# Mutating a nanobody against an Ignavibacteria nucleotidyltransferase family protein

The target, from an Ignavibacteria bacterium and possibly one domain of the protein: MTEELDTLRRVVGKLEEGGFNYMLTGSMAMGFYSIPRMTRHSDIVIVLSDKDIGKFVRLFEEDFFVDEYMVRESWNSKLMFNIFDKKSLFKIDFIIMQNENYEVLKFERKRRFTFEGFEINVISIEDLIVSKLFWARNSESQSS

The starting nanobody: EVQLVESGGGLVQAGGSLRLSCVASGISIRNLALAWYRQPPGNERDWVATIYGSQTDYADSVKGRFTVSRDNAKNTLYLQMNSLEPEDTATYYCWDLNNDIWGQGTLVTVSS

The two are predicted to dock like this:
């Protein structure tokens, strides 16, 4: 198991222990559906309320670099925040789920996988494809 | 272009102190995870210290002697090195963990 996959396993374990609703997305999620791909980070969509930020931080702070101020700022601004594994220094990007119809539907369609002895929630293949096509179109039209 | 430039290295006697700087350009360091690594002559890079937000962490070999800090207004990461030992001789690098960008390094030589 690579260091990034071990980091992901430990993150998922903590999220499950804490009862957080989450799903893996992005390039790492693509590997669950077809082609192995090298990736330098993991992207996780999380349902996170203001009242649960403290619990989230305490769950991760022993093993991960996590900054409560940055998490709260990201929550207020509807942006993403990062944590970094103290052991491997690999990055996990958390995207805070917005309460919008399509975002909620994507979360309801998430799939459960068993991978190398642990279970993980992953964005559906349909929603992953749509997101990839949308991001690719917008990136090419907005780049340079 | 995002760039990191280390400075402040040099020759110092054992027991002495030195402060390294890593100036970032092209990006604000405010929300970055930043680290110091060092590469002793003929060896691989070893982790020294990491700073993210208000949190810091250190390799066991430098705890209590080295302090990582930053100044967001100057966009600069620092490594304060006290009680230097000959074993601290190395090229010191700063690393932007968010963007996977390294500086060029600055040489620290600790003489007996």
């Amino acid at each position: 198991m690579t260091e990034e996959l071990d980091t992901l396993r430990r993150v998922v374990g903590k999220l499950e222990e804490g009862g957080f609703n989450y799903m893996l997305t992005g390039s790492m999620a693509m590997g669950f559906y077809s082609i192995p791909r090298m990736t330098r980070h993991s992207d996780i969509v999380i349902v996170l309320s203001d009242k649960d930020i403290g619990k989230f931080v305490r769950l991760f702070e022993e093993d991960f670099f996590v900054d409560e101020y940055m998490v709260r700022e990201s929550w207020n601004s509807k942006l993403m925040f990062n944590i970094f594994d103290k052991k491997s220094l690999f990055k996990i990007d958390f995207i805070i789920m917005q309460n919008e119809n399509y975002e909620v539907l994507k979360f309801e369609r998430k799939r459960r996988f068993t991978f190398e002895g642990f279970e993980i929630n992953v964005i559906s293949i349909e929603d992953l494809i749509v997101s990839k096509l949308f991001w690719a179109r917008n990136s090419e039209s907005q780049s340079s | 272009e995002v760039q990191l430039v280390e400075s402040g290295g040099g020759l110092v006697q054992a027991g002495g102190s030195l402060r390294l700087s890593c100036v970032a350009s092209g990006i604000s360091i405010r929300n970055l995870a930043l680290a110091w690594y060092r590469q002793p002559p003929g060896n691989e890079r070893d982790w020294v210290a990491t700073i993210y937000g208000s949190q810091t962490d250190y390799a066991d070999s430098v705890k209590g002697r080295f302090t990582v800090s930053r100044d967001n207004a100057k966009n600069t990461l620092y490594l304060q090195m006290n009680s230097l030992e000959p074993e601290d001789t190395a090229t010191y690098y700063c690393w932007d963990l968010n963007n996977d960008i390294w500086g060029q390094g600055t040489l620290v030589t600790v003489s007996s």

The site spanned a target loop (Phe65 to Asp67), the helix carrying Met70, and strands bearing Asn82, Phe84 and Leu89. The nanobody's CDR2 covered Phe65, while its CDR3 and framework met the strands. Numbering runs sequentially along each chain and follows no antibody scheme.

All structures and binding effects here were computed, and none was measured. Each design was built from and compared with the template, meaning the best nanobody up to that point. Mutated residues are always the nanobody's.

## CDR2 and the Phe65 patch

The first design had aspartate in place of Arg30, asparagine in place of Thr50 and glutamate in place of Tyr52. Arg30 had grazed target Met70, and Thr50 had rested on Phe65. Tyr52 had lain against Phe65, Met70 and Phe84, hydrogen bonding to the backbone of Asn82. Predicted affinity decreased sharply, and no reliable complex emerged. A carboxylate would probably suit that greasy patch poorly, though any of the mutations could have contributed.

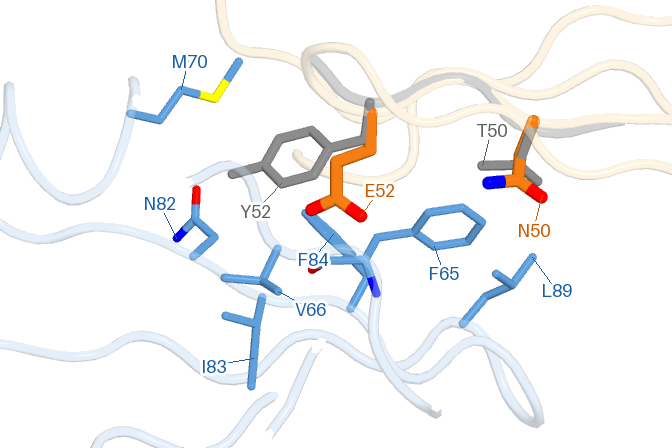
Glutamate for Tyr52 and asparagine for Thr50, overlaid on the template's pose near target Phe65, Met70 and Phe84, with old side chains gray, new ones orange and target residues blue. Each close-up shows one of several predicted models, with close polar atoms joined by dashes; the description keeps to bonds found in a majority of the models.

Next came serine in place of Tyr52, with lysines in place of Gly53 and Ser54. Both of the latter had brushed target Asp67, and Gly53 had also skimmed Met70. A large decrease in predicted affinity followed, with the binding mode unresolved. Whatever attraction the lysines offered Asp67, it apparently could not offset their bulk or the missing ring.

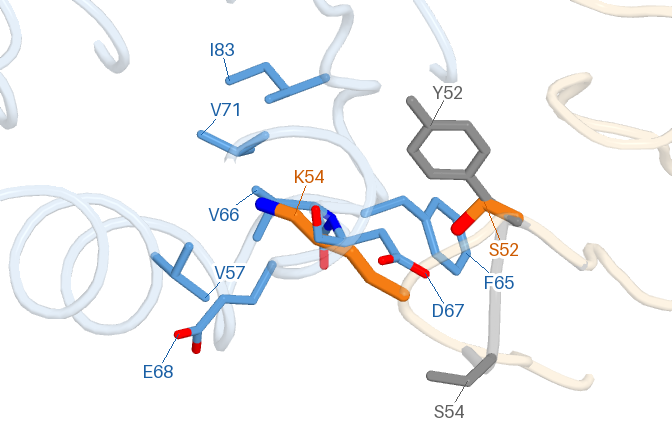
Serine for Tyr52 and lysine for Ser54, overlaid on the template's pose near target Phe65, Val66 and Asp67.

## CDR1 at the helix, CDR3 at the strands

Another design carried arginine in place of Asn31, which had made only glancing contact with target Met70. Predicted affinity increased greatly, and this became the template. Arg31 packed against Met70, formed a salt bridge with Glu73, and hydrogen bonded to Ser74 and the Met80 backbone. Neighboring Arg30 now paired with Glu73 too, while framework Tyr37 lost its packing on target Leu89. Arginine's reach likely mattered, letting its stem lie on the methionine while its charged tip met polar partners beyond.

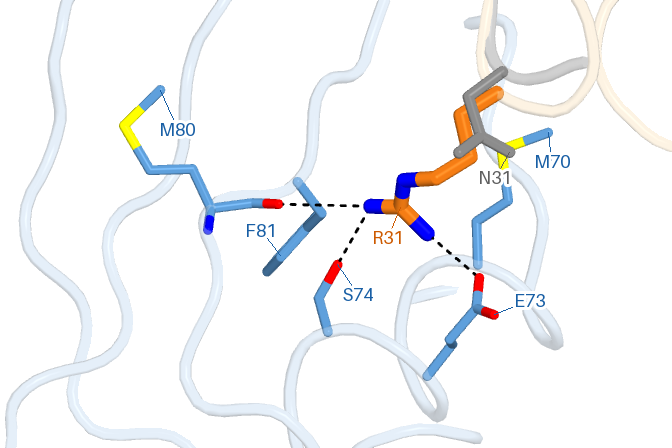
Arginine for Asn31 beside target Met70, Glu73, Ser74 and Met80.

Isoleucine in place of Arg30 was then combined with glycine in place of Asn98 and serine in place of Asp100. Arg30 had held its salt bridge to target Glu73, and Asp100 had scarcely reached Arg40. Asn98 had touched Phe84 and hydrogen bonded to Asn82 and, through its own backbone, to Lys91. The result was a steep decrease in predicted affinity and no trustworthy pose. Stripping polar anchors from both ends of the site was a plausible cause.

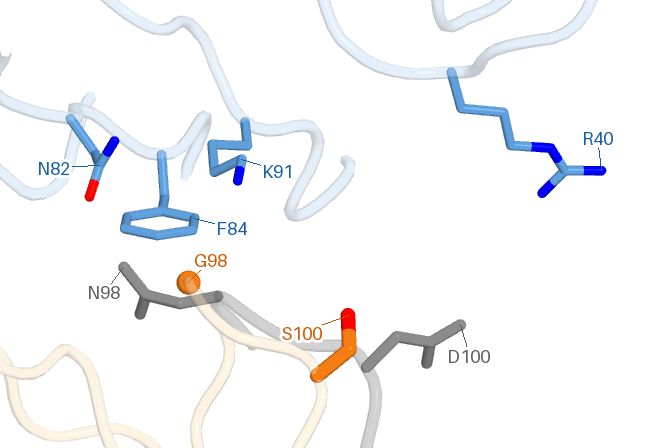
Glycine for Asn98 and serine for Asp100 near target Arg40, Asn82, Phe84 and Lys91.

## Position 52 and the CDR2 turn

One design had only valine in place of Tyr52, whose contacts now included target Val66 alongside Phe65, Met70, Phe84 and the Asn82 backbone. Predicted affinity decreased heavily, and the nanobody could not be placed with confidence. Hydrophobicity alone seemed insufficient, since valine is probably too short to span these residues.

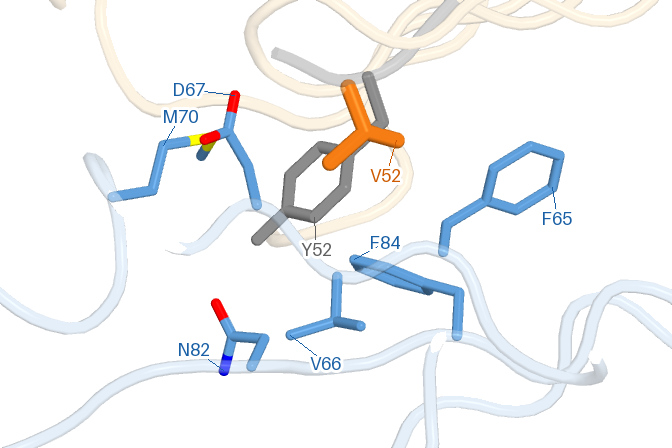
Valine for Tyr52 among target Phe65, Val66, Met70 and Phe84.

Glutamine in place of Tyr52 came with alanine in place of Ser54 and arginine in place of Leu97. Ser54 had made a backbone hydrogen bond to target Asp67, and Leu97 had sat against Phe84 and Leu89. This brought a large decrease in predicted affinity, without a dependable model of the complex. Two hydrophobic contacts had been handed to polar side chains, and either exchange might have been costly.

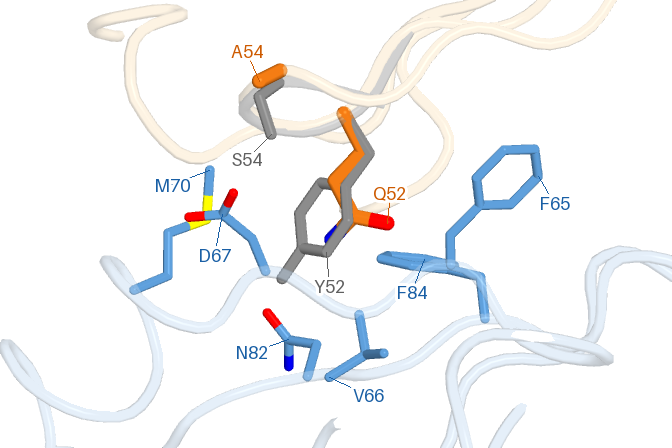
Glutamine for Tyr52 and alanine for Ser54, overlaid on the template's pose near target Phe65, Asp67, Met70 and Phe84.

Asparagine in place of Tyr52 was tried alone, at the same patch of target Phe65, Val66, Met70 and Phe84. Predicted affinity decreased drastically, leaving no convincing pose. An amide can hydrogen bond, but presumably could not replace the ring's broad nonpolar face.

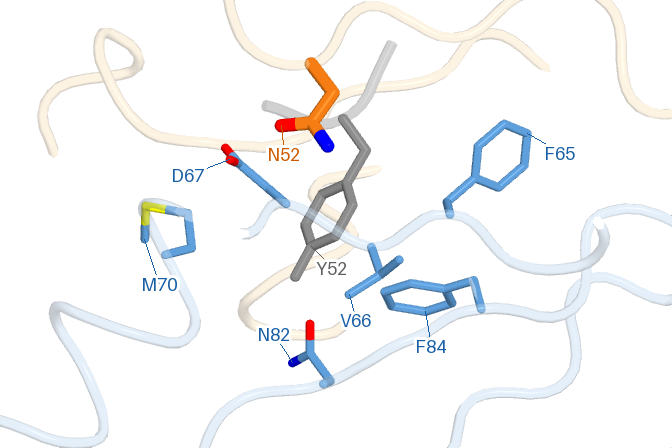
Asparagine for Tyr52 near target Phe65, Met70, Asn82 and Phe84.

The following design put asparagine in place of Ser54, whose backbone had bonded to target Asp67. Predicted affinity was essentially unchanged, and the template was kept. Asn54 only brushed Asp67, suggesting that the hydrogen bond contributed little.

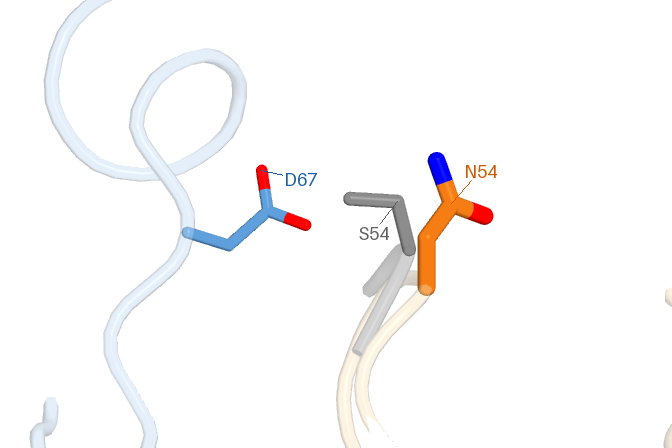
Asparagine for Ser54 beside target Asp67.

## Around the rim

Methionine in place of Arg30 changed a CDR1 residue that had paired with target Glu73. Predicted affinity decreased. Met30 merely grazed Met70, and because it kept much of arginine's length, the missing charge was the likely reason.

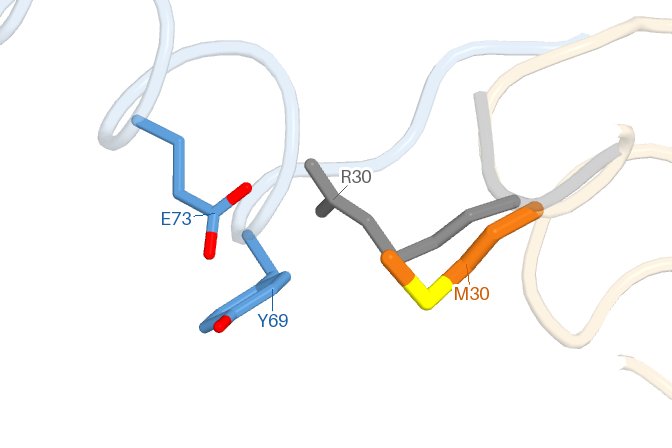
Methionine for Arg30 near target Tyr69 and Glu73.

Another design had serine in place of Gly53, serine in place of Leu97 and isoleucine in place of Asp100. Gly53 had lightly touched target Asp67 and Met70, Leu97 had covered Phe84 and Leu89, and Asp100 had skimmed Arg40. There was a large decrease in predicted affinity.

Ser53 packed and hydrogen bonded with target Asp67, Ile100 leaned on Arg40, and Trp95 settled against Leu89. However, Ser97 kept only Phe84, Ser54 lost its bond to Asp67, and Asn98 traded its bond to Asn82 for one to Lys91. Thinner hydrophobic cover at position 97 may have outweighed the new contacts, though it was not tested separately.

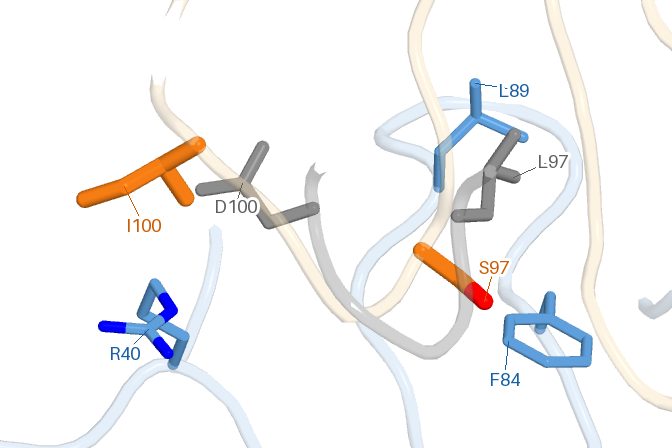
Serine for Leu97 and isoleucine for Asp100 near target Arg40, Phe84 and Leu89.

Then came methionine in place of Gln55, a CDR2 residue that had rested on target Phe65 and hydrogen bonded to the Val66 backbone. Predicted affinity increased, making this the template. Met55 packed against Glu61, Phe65 and Val66, and framework Tyr37 regained Leu89. A flexible nonpolar chain was apparently worth more here than the amide's hydrogen bond.

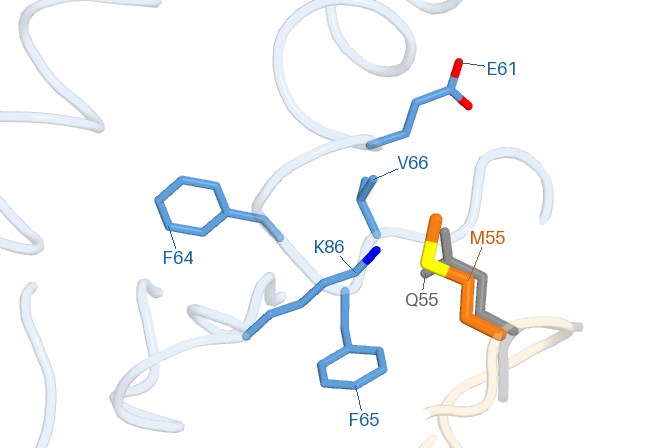
Methionine for Gln55 beside target Glu61, Phe65 and Val66.

In CDR3, aspartate went in place of Asn98, which had hydrogen bonded to target Asn82 and, by its backbone, to Lys91. The mutation decreased predicted affinity. Asp98 kept those bonds and packed on Phe84, and Tyr52 gained a bond to Asn82, so the contacts did not explain the outcome. Partly burying a charge may have carried a cost.

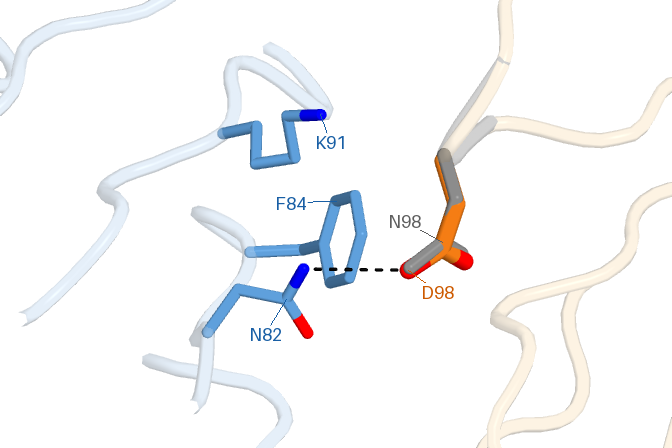
Aspartate for Asn98 near target Asn82, Phe84 and Lys91.

## The hydrophobic center

One design combined asparagine in place of Thr50, histidine in place of Tyr52 and glutamate in place of Asp57. All three original residues had touched target Phe65, with Tyr52 extending to Val66, Met70, Asn82 and Phe84. Predicted affinity decreased severely, and no pose was credible. Histidine's smaller, more polar ring may have been inadequate, but the accompanying mutations left that uncertain.

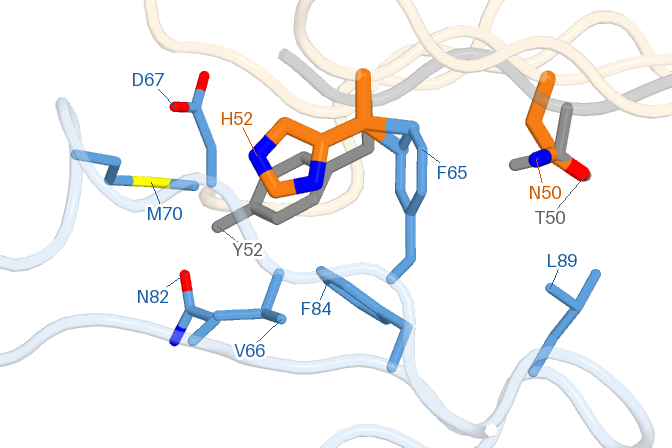
Histidine for Tyr52 and asparagine for Thr50 near target Phe65, Met70 and Phe84.

The next had asparagine in place of Arg31, glutamine in place of Met55 and alanine in place of Leu97. Arg31 had engaged target Met70, Glu73 and Ser74; Met55 had touched Glu61, Phe65 and Val66; Leu97 had met Phe84 and Leu89. The decrease in predicted affinity was large, and the complex lost its defined arrangement. This sequence was simply the starting nanobody with Ala97. Since the start did have a defined interface, leucine's bulk probably mattered.

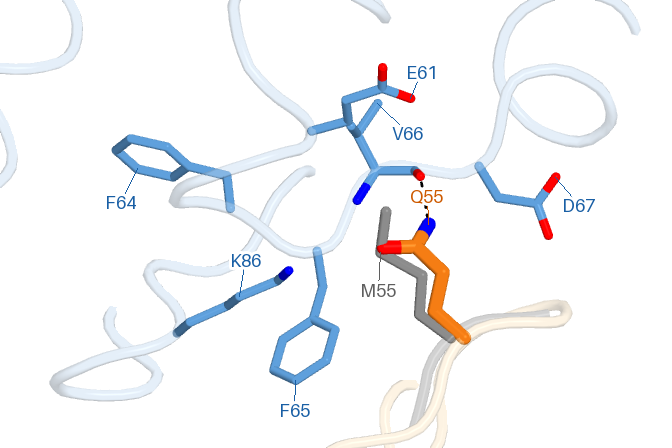
Glutamine for Met55 near target Glu61, Phe65 and Val66.

Arginine in place of Ala33 was joined by isoleucine in place of Thr50 and alanine in place of Tyr52. Ala33 had sat against target Phe84, Thr50 against Phe65, and Tyr52 against both. Predicted affinity decreased steeply, with no reliable pose. Losing the ring could have been enough, and arginine may also have crowded Phe84.

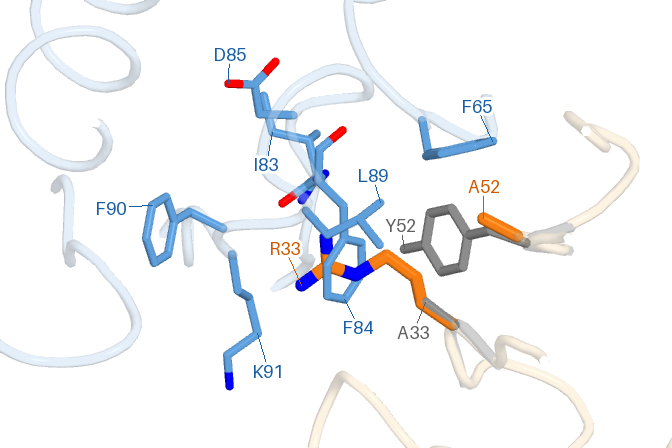
Alanine for Tyr52 and arginine for Ala33, overlaid on the template's pose near target Phe65, Phe84 and Leu89.

Phenylalanine in place of Tyr52 came with aspartate in place of Thr56 and methionine in place of Trp95. Tyr52 had filled its usual patch and bonded to the target's Asn82 backbone, while Thr56 and Trp95 had only grazed Phe65 and Leu89, respectively. An increase in predicted affinity made this the template.

Phe52 retained the packing on target Phe65, Val66, Met70 and Phe84 without the hydrogen bond. Asp56 stayed marginal, and Met95 had no lasting target contact. Elsewhere, Trp47 took over from Tyr37 on Leu89, and Asn98 packed on Phe84. The tyrosine hydroxyl was evidently dispensable, but no single mutation could be credited with the gain.

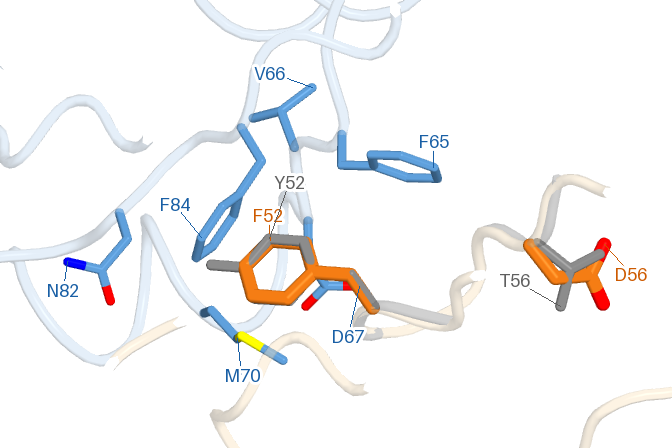
Phenylalanine for Tyr52 and aspartate for Thr56 near target Phe65, Val66, Met70 and Phe84.

## The helix and loop flanks

Asparagine in place of Arg31 was now tried alone. Arg31 had packed on target Met70, bonded to its backbone and to Ser74, and paired with Glu73. Predicted affinity decreased. Asn31 kept only the Met70 packing, and Arg30 lost its salt bridge as well, suggesting that Arg31 helped hold CDR1 against the helix.

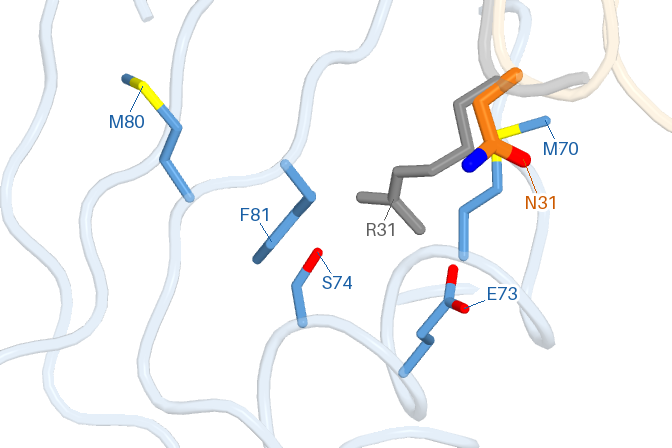
Asparagine for Arg31 beside target Met70, Glu73 and Ser74.

Tyrosine in place of Asp57 altered a CDR2 residue that had rested on target Phe65. Predicted affinity decreased by a wide margin. Tyr57 packed on Phe65 and Lys86 and hydrogen bonded to the Val66 backbone, but Met55 lost Glu61 and Phe65, and Trp47 lost Leu89. The bulky ring seemed to make its contacts at its neighbors' expense.

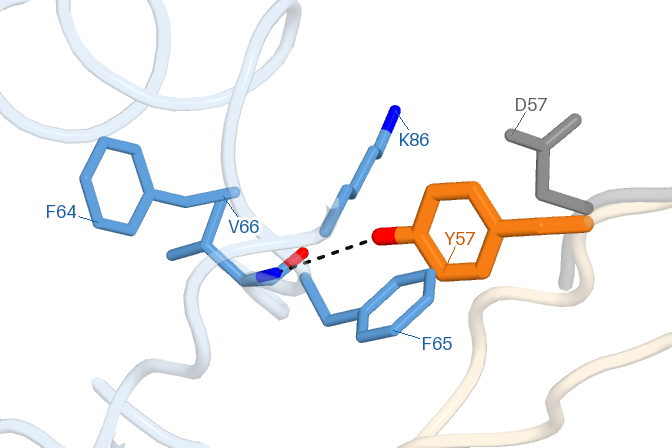
Tyrosine for Asp57 near target Phe65, Val66 and Lys86, with the template overlaid on the new pose.

## The interface as a whole

The best design carried Arg31, Phe52, Met55, Asp56 and Met95. Its predicted affinity was far above that of the start, and its modelled interface was confident.

Its sequence: EVQLVESGGGLVQAGGSLRLSCVASGISIRRLALAWYRQPPGNERDWVATIFGSMDDYADSVKGRFTVSRDNAKNTLYLQMNSLEPEDTATYYCMDLNNDIWGQGTLVTVSS

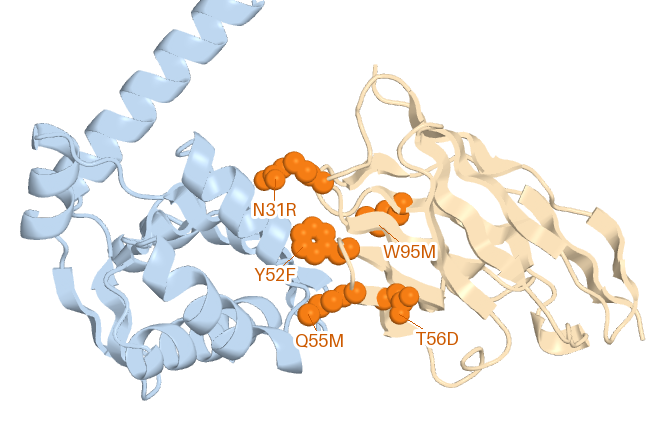
The whole complex, with the target pale blue, the nanobody pale orange and side chains differing from the start as orange spheres.

The predictions favored a hydrophobic center with polar anchors at its edges. Nanobody position 52 needed a large aromatic ring, phenylalanine or tyrosine, across target Phe65, Val66, Met70 and Phe84. Methionine at 55 extended that packing, and leucine at 97 appeared to suit Phe84 and Leu89. Arginines at 30 and 31 were favored opposite target Glu73, as was neutral asparagine at 98 beside Asn82 and Lys91.

The predictions argued against small or nonaromatic residues at 52, losing either CDR1 arginine, aspartate at 98, tyrosine at 57 and, less certainly, shrinking Leu97. They also gave reason to distrust any new contact that displaced the packing around it.